# Nanobody substitutions against a putative pre-16S rRNA nuclease

The target was a putative pre-16S rRNA nuclease from unclassified Candidatus Omnitrophota, possibly one domain of it.

Target sequence: MTYLGLDFGEKRIGVANSDELALMAHPLPFLEHRSDDQVMGAICRLVEEHGAEKIVVGLPRTMRGEIGLQAKVVLAFVDRLKEKTRCEVVTWDERLTSAEAEKTLLAQDVSRAKRKVRRDALAAQITLQSYLDFMSREKDVKDA

Starting nanobody, numbered sequentially: EVQLVESGGGLVQAGGSLRLSCVASGITIDGNAMAWYRQPPGNERDWVATIFFSFTAYADSVKGRFTVSRDNAKNTLYLQMNSLEPEDTATYYCWDDKNKIWGQGTLVTVSS

The two are predicted to dock like this:
């Protein structure tokens, strides 16, 4: 079961995928957003290429947990994406990103921390990893 | 001083079109989440549209009729309003979410 992670950046979308066991997130090349049709097509090709069964989209919230204007554009994009793919699409609150997951990924990629150009790829990886860690805890509770 | 100044409002027949402008001064709007809101007479201010970088979102009531856009060179936010209906009658406000600043508003009246 492979997952894709998406993170909205300036003119591009950061991308990550999971391994087939849905344990570890890895960064992929970003996607440029030239038009909704173009980027939706690119995401659908990534779904097919990686055999993804779920797309996890980071959802920015205000510090008080409110749906701000940035979140509105992400949700509008998610609604359109759901119409273009049969893959499950979910949002993940970026405030729920685990500090432990973030520290682990930053420690594993010291060279990435030195390169500003890769911050959007790291954001997608952290978002997806946080979701995978949450899903792993949910599975452990059910199987216990 | 930081200001947002809307213009382009007026009286228009139902089915007509208007383009609203919001000119920013004292800040740049490039990269900011910018929005249009409207306040119908006697009602609360309602969200209409947002632009953040190249991404846009619209209230259901205006989808397909309104288009928000931005010209960073002119430091200006636009709202193109087509197929106007009497229920679109409101004072329209520009909002800069980064700086938490409202414009003064421009009145749009749609006659049947």
């Amino acid at each position: 079961m492979t997952y894709l992670g998406l993170d909205f950046g300036e003119k591009r979308i950061g991308v990550a995928n999971s391994d087939e066991l849905a344990l570890m997130a890895h960064p992929l090349p970003f996607l440029e957003h030239r038009s909704d049709d173009q980027v939706m097509g690119a995401i659908c090709r990534l779904v097919e290429e990686h055999g993804a069964e779920k797309i996890v989209v980071g959802l920015p919230r205000t510090m008080r947990g409110e749906i701000g204007l940035q979140a509105k554009v992400v949700l509008a994009f998610v609604d359109r994406l759901k119409e273009k793919t049969r893959c499950e699409v979910v949002t993940w609150d970026e405030r729920l990103t685990s500090a432990e997951a973030e520290k682990t990924l930053l420690a594993q990629d010291v060279s990435r921390a030195k390169r500003k150009v890769r911050r959007d790829a790291l954001a997608a990886q952290i978002t997806l990893q946080s979701y995978l860690d949450f899903m792993s805890r949910e599975k452990d509770v059910k199987d216990a | 001083e930081v200001q947002l100044v809307e213009s382009g409002g007026g009286l228009v027949q139902a089915g007509g079109s208007l383009r609203l402008s919001c000119v920013a001064s004292g800040i740049t709007i490039d990269g900011n989440a910018m929005a249009w809101y409207r306040q119908p007479p006697g009602n609360e201010r309602d969200w209409v549209a947002t632009i953040f970088f190249s991404f846009t979102a619209y209230a259901d009531s205006v989808k397909g009729r309104f288009t928000v856009s931005r010209d960073n060179a002119k430091n200006t936010l636009y709202l193109q309003m087509n197929s106007l209906e009497p229920e679109d009658t409101a004072t329209y406000y520009c909002w800069d979410d980064k700086n938490k600043i409202w414009g003064q508003g421009t009145l749009v009246t749609v006659s049947s």

All structures and binding outcomes were model predictions, and experiments might show something different.

## p.Phe53Tyr + p.Asp97Pro

The binder's Phe53 (CDR2), which lay against target Glu10, became tyrosine, and Asp97 (CDR3), against target Leu69, became proline. This candidate was predicted to bind worse than the start. Both replacements kept the same partners, leaving the decline unexplained.

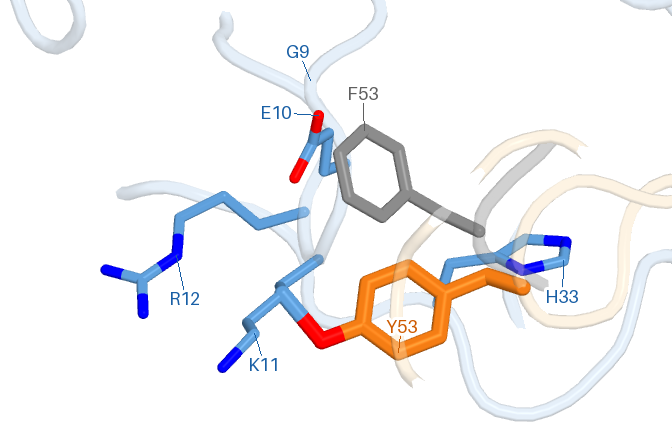
p.Phe53Tyr near target Glu10 and His33, with the old side chain gray, the new one orange and target residues blue. Each close-up shows one of several predicted models, with close polar atoms joined by dashes; the description keeps to bonds found in a majority of the models.

## p.Thr50Asn + p.Ala57Lys

Both substitutions fell in CDR2, where Thr50 touched target Leu69 and Val73, and Ala57 touched target Lys72 and Val73. By the score, the candidate was far inferior. No reliable complex emerged. Asparagine may have been too polar for this helix face, or Lys57 repelled by the target's Lys72.

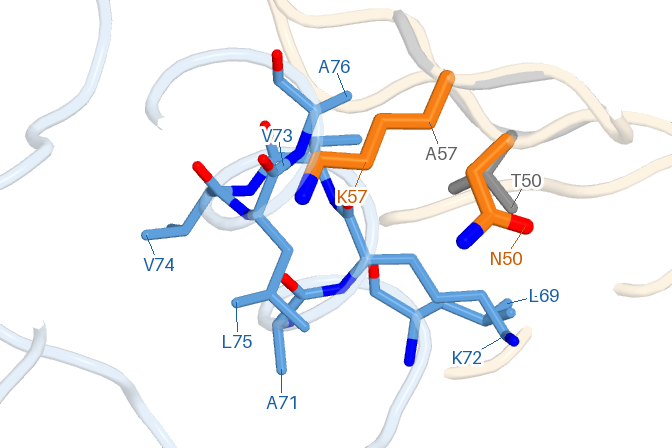
p.Thr50Asn + p.Ala57Lys by target Leu69, Lys72 and Val73, overlaid on the earlier pose.

## p.Phe52Lys + p.Asp97Phe

Lysine replaced CDR2's Phe52, which rested on target Gln70, and phenylalanine replaced Asp97, beside target Leu69. Predicted binding was much worse, and the binder could not be placed with confidence. Trading a ring for a charge at 52, or adding bulk at 97, might have been responsible.

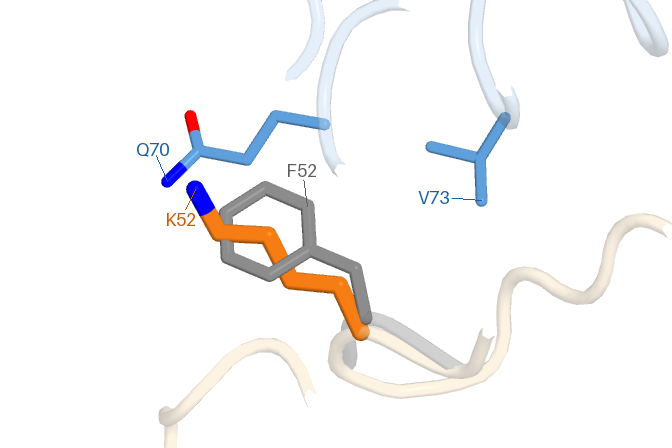
p.Phe52Lys near target Gln70 and Val73, overlaid on the earlier pose.

## p.Phe55Tyr + p.Thr56Glu

In CDR2, Phe55 sat among target Phe8, His33 and Val73, while Thr56 grazed target Val73, Ala76 and Arg80. With tyrosine and glutamate there, the candidate was far inferior by the score. Its docking was uncertain. The largely nonpolar pocket may have offered the new hydroxyl no partner, though the added charge could also have mattered.

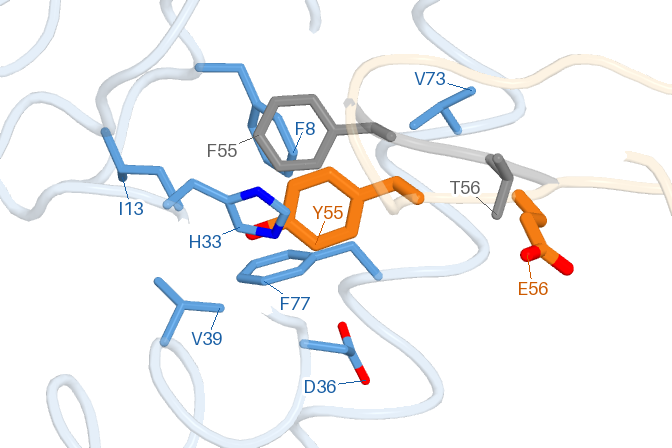
p.Phe55Tyr + p.Thr56Glu with target Phe8, Ile13, His33 and Val73.

## p.Asp30Ser + p.Ala33Asn

In CDR1, Asp30 had no lasting target contact, and Ala33 only brushed target Leu69 and Gln70. Changing them to serine and asparagine left predicted binding about the same, so the start remained the current lead. Ser30 stayed unengaged, while Asn33 met Leu69 and hydrogen-bonded to Gln70. Such gains were perhaps offset as binder Thr50 lost its packing and Ser54 its bond to target His33.

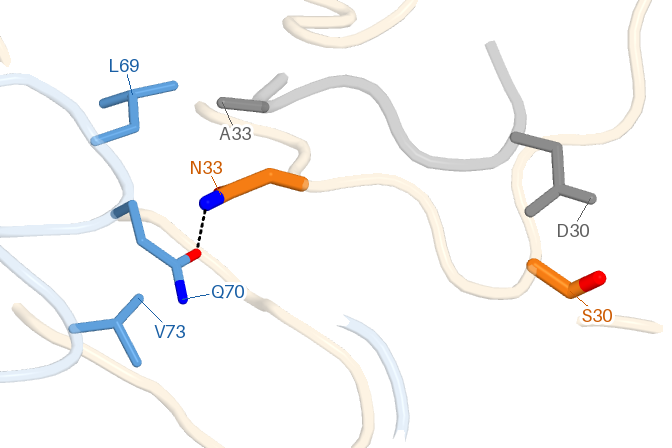
p.Asp30Ser + p.Ala33Asn with target Leu69, Gln70 and Val73.

## p.Phe52Trp + p.Asp97Asn

Phe52, on target Gln70, grew to tryptophan, and Asp97, on target Leu69, became its neutral amide. The pair proved inferior by the score. Trp52 added target Phe8 and Asn97 kept Leu69, so lost contacts were not the explanation. The aspartate's charge may have been useful.

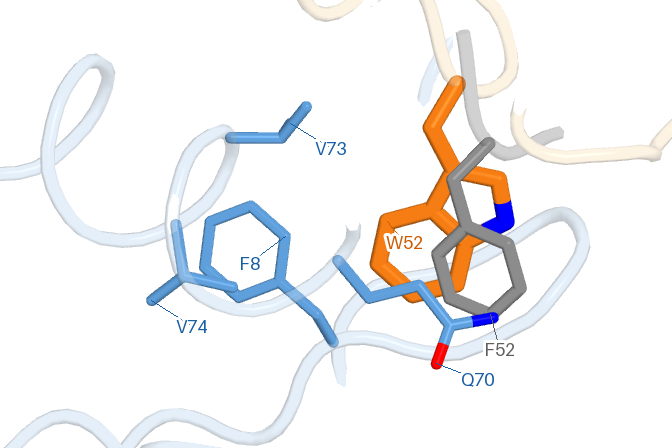
p.Phe52Trp near target Phe8, Gln70 and Val73.

## p.Phe55Ile + p.Ala57Asp

Isoleucine replaced Phe55, which contacted target Phe8, His33 and Val73, and aspartate replaced Ala57, next to target Lys72 and Val73. The candidate was predicted to bind far worse. It found no dependable binding position. Isoleucine may have underfilled the pocket, and a charge against Val73 could have been costly.

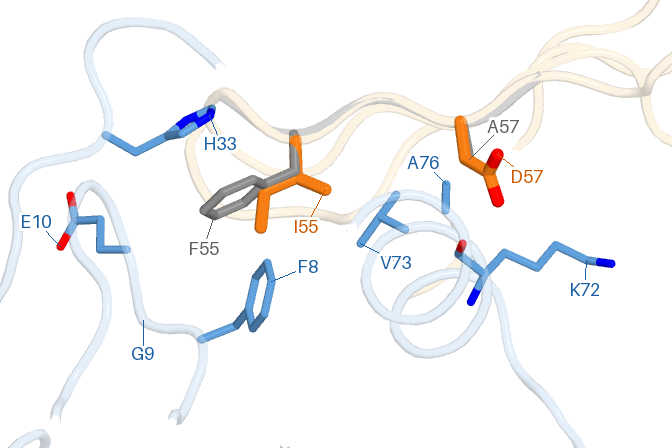
p.Phe55Ile + p.Ala57Asp near target Phe8, His33, Lys72 and Val73, overlaid on the earlier pose.

## p.Phe52Trp + p.Phe53Gly

Phe52, against target Gln70, became tryptophan, and Phe53, against target Glu10, became glycine. Predicted to bind better, this candidate became the current lead. Trp52 spread across target Phe8, Gly9, Glu10, Gln70 and Val73, while Gly53 scarcely reached Glu10. Tryptophan had touched fewer residues beside Phe53, so glycine plausibly gave it room or loop flexibility, although Asp97 also differed between those candidates.

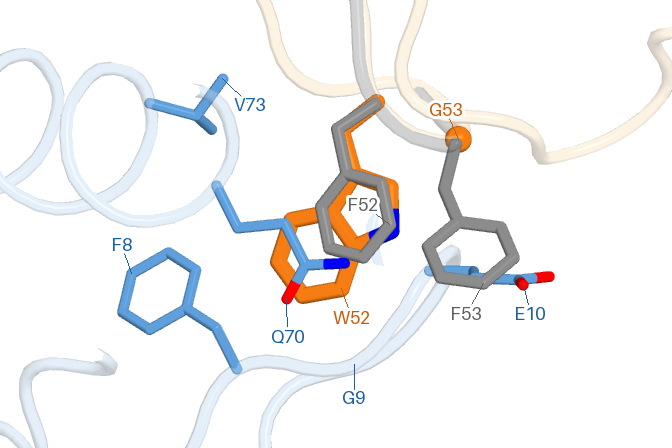
p.Phe52Trp + p.Phe53Gly with target Phe8, Gly9, Glu10, Gln70 and Val73.

## p.Thr50Ser + p.Trp52Ile

Both side chains shrank: Thr50, on target Leu69 and Val73, and Trp52, spanning target Phe8 through Glu10, Gln70 and Val73. The result was far inferior to the current lead by the score. Ser50 lost Val73, Ile52 lost Gly9 and Glu10, and binder Ser54 lost its bond to target His33. The smaller residues probably covered too little surface.

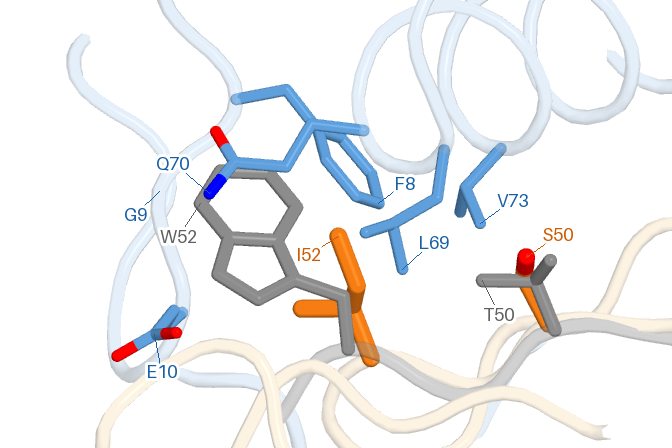
p.Thr50Ser + p.Trp52Ile with target Phe8, Glu10, Leu69 and Val73.

## p.Thr56Ile + p.Asp97Tyr

Thr56, in light contact with target Val73 and Ala76, became isoleucine, and Asp97, on target Leu69, became tyrosine. Much worse binding was predicted, with no trustworthy arrangement of the complex. As with Phe97, a ring may have been too bulky, but neither was tried alone.

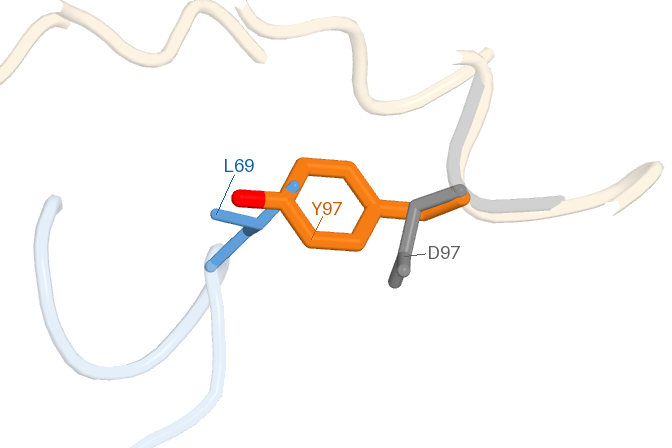
p.Asp97Tyr beside target Leu69, overlaid on the earlier pose.

## p.Thr50Leu + p.Ser54Tyr

Leucine replaced Thr50, on target Leu69 and Val73. Tyrosine replaced CDR2's Ser54, which hydrogen-bonded to target His33 and, backbone to backbone, to Glu10. By the score, this candidate was greatly inferior. Tyr54 merely leaned on His33, Leu50 traded Leu69 for target Lys72, and binder Ala35 and Ala57 lost their contacts. The extra bulk likely shifted the binder, whose Asp30 now lay near the like-charged Glu10.

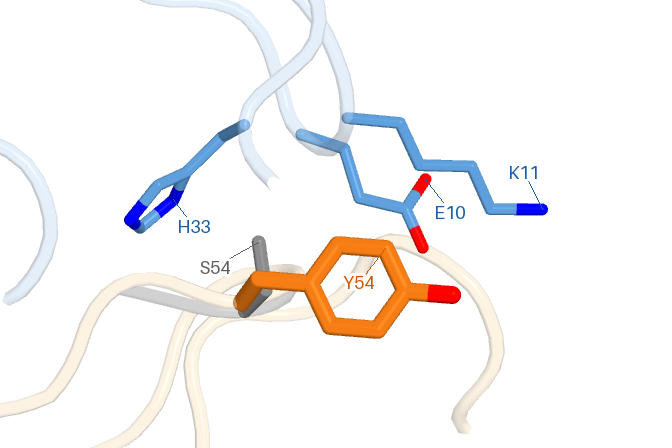
p.Ser54Tyr near target Glu10, Lys11 and His33.

## p.Ala35Ile + p.Gly53His

CDR1's Ala35, against target Leu69, became isoleucine, and Gly53, just reaching target Glu10, became histidine. The candidate was predicted to bind much worse. It docked differently, with Ile35 on target His26 and His53 skimming target Arg45 and Glu49. The original site may have lacked room for one or both.

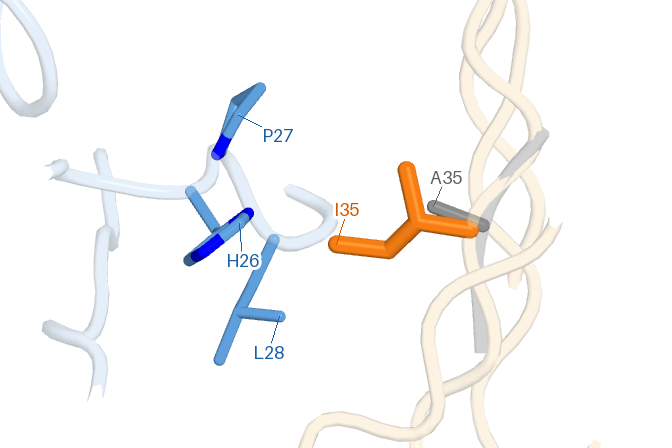
p.Ala35Ile near target His26, Pro27 and Leu28, with the old binder overlaid on the new pose.

## p.Ala33Arg + p.Thr50Val

Ala33, at the edge of target Leu69 and Gln70, became arginine, and Thr50, on target Leu69 and Val73, became valine. This pairing was far inferior by the score. Val50 kept both contacts, and Arg33 reached Leu69 and hydrogen-bonded to Gln70. However, binder Trp52 lost Gln70 and Ser54 lost target His33, suggesting that arginine disturbed CDR2's fit.

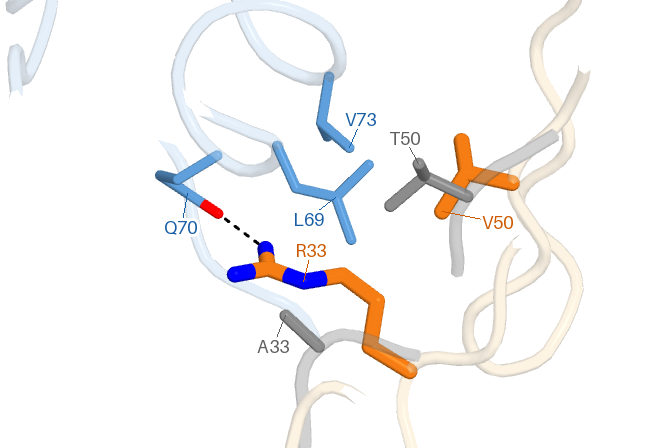
p.Ala33Arg + p.Thr50Val with target Leu69, Gln70 and Val73.

## p.Trp52Asn + p.Ser54His

Asparagine replaced Trp52, which bridged the target's Phe8–Glu10 stretch and its Gln70 and Val73. Histidine replaced Ser54, hydrogen-bonded to target Glu10 and His33. Predicted binding was worse. Asn52 made only a hydrogen bond to Gln70, and His54 rested on target Arg34, apparently poor compensation for the lost packing and bonds.

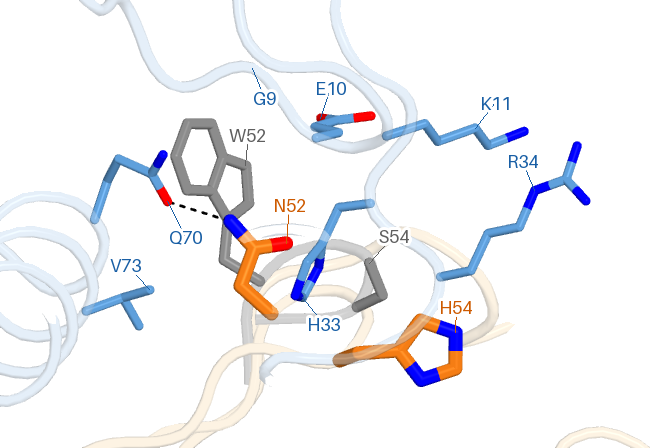
p.Trp52Asn + p.Ser54His with target Glu10, His33, Arg34 and Gln70.

## p.Gly31Thr + p.Phe55Trp

CDR1's Gly31, glancing target Glu10, became threonine. Phe55, by now enclosed by target Phe8, Ile13, His33, Val73 and Phe77, became tryptophan. The candidate was superior by the score and became the current lead. Thr31 lay against Glu10 and hydrogen-bonded to it. Trp55 kept the pocket contacts, added target Val39, and hydrogen-bonded to the target backbone at Gly9 and Glu10. Its indole likely suited a greasy pocket with a polar rim, though either substitution could have driven the gain.

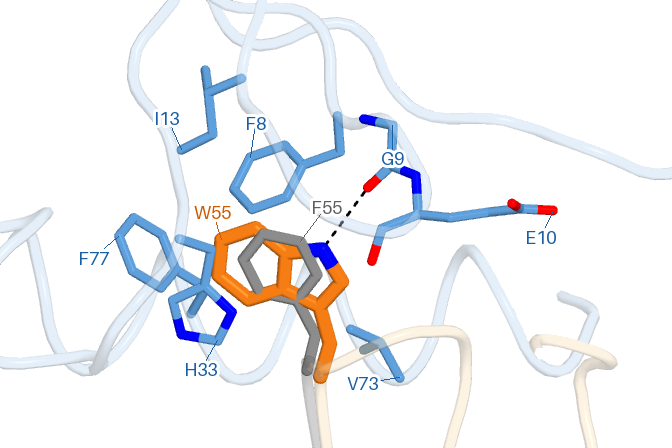
p.Phe55Trp among target Phe8, Gly9, Glu10, Ile13, His33, Val73 and Phe77.

## What the predictions favored

The best design carried p.Gly31Thr + p.Phe52Trp + p.Phe53Gly + p.Phe55Trp. It had a confidently modelled interface and was predicted to bind far better than the start.

Final sequence: EVQLVESGGGLVQAGGSLRLSCVASGITIDTNAMAWYRQPPGNERDWVATIWGSWTAYADSVKGRFTVSRDNAKNTLYLQMNSLEPEDTATYYCWDDKNKIWGQGTLVTVSS

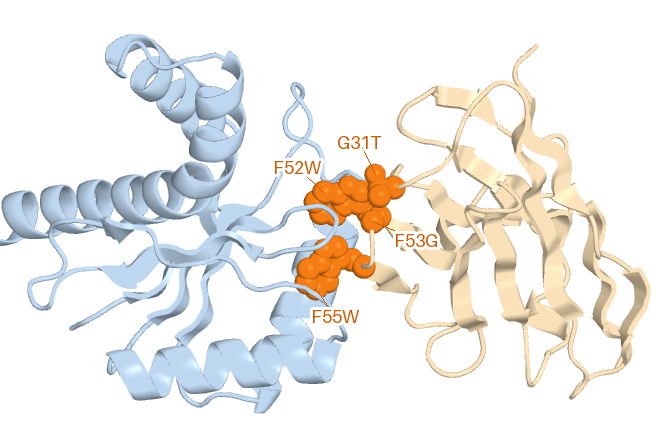
The final complex, with the target pale blue, the binder pale orange and the changed side chains as orange spheres.

The predictions favored two large aromatics in CDR2: Trp55 in the target pocket around Phe8, and Trp52 bridging the target's Glu10 loop and Gln70 helix, with glycine at 53. Small hydroxyl residues, Thr31 and Ser54, supplied hydrogen bonds to target Glu10 and, from Ser54, His33. Compact Ala33, Ala35, Thr50, Ala57 and Asp97 lined target Leu69 and Val73, while framework Trp47 covered target Lys72.

Changes to avoid, judged only from paired substitutions, were nonaromatic residues at 52, isoleucine or tyrosine at 55, charge at 57, arginine at 33 and added bulk at 35 or 54. Every candidate that replaced Thr50, Thr56 or Asp97 was also predicted to bind worse.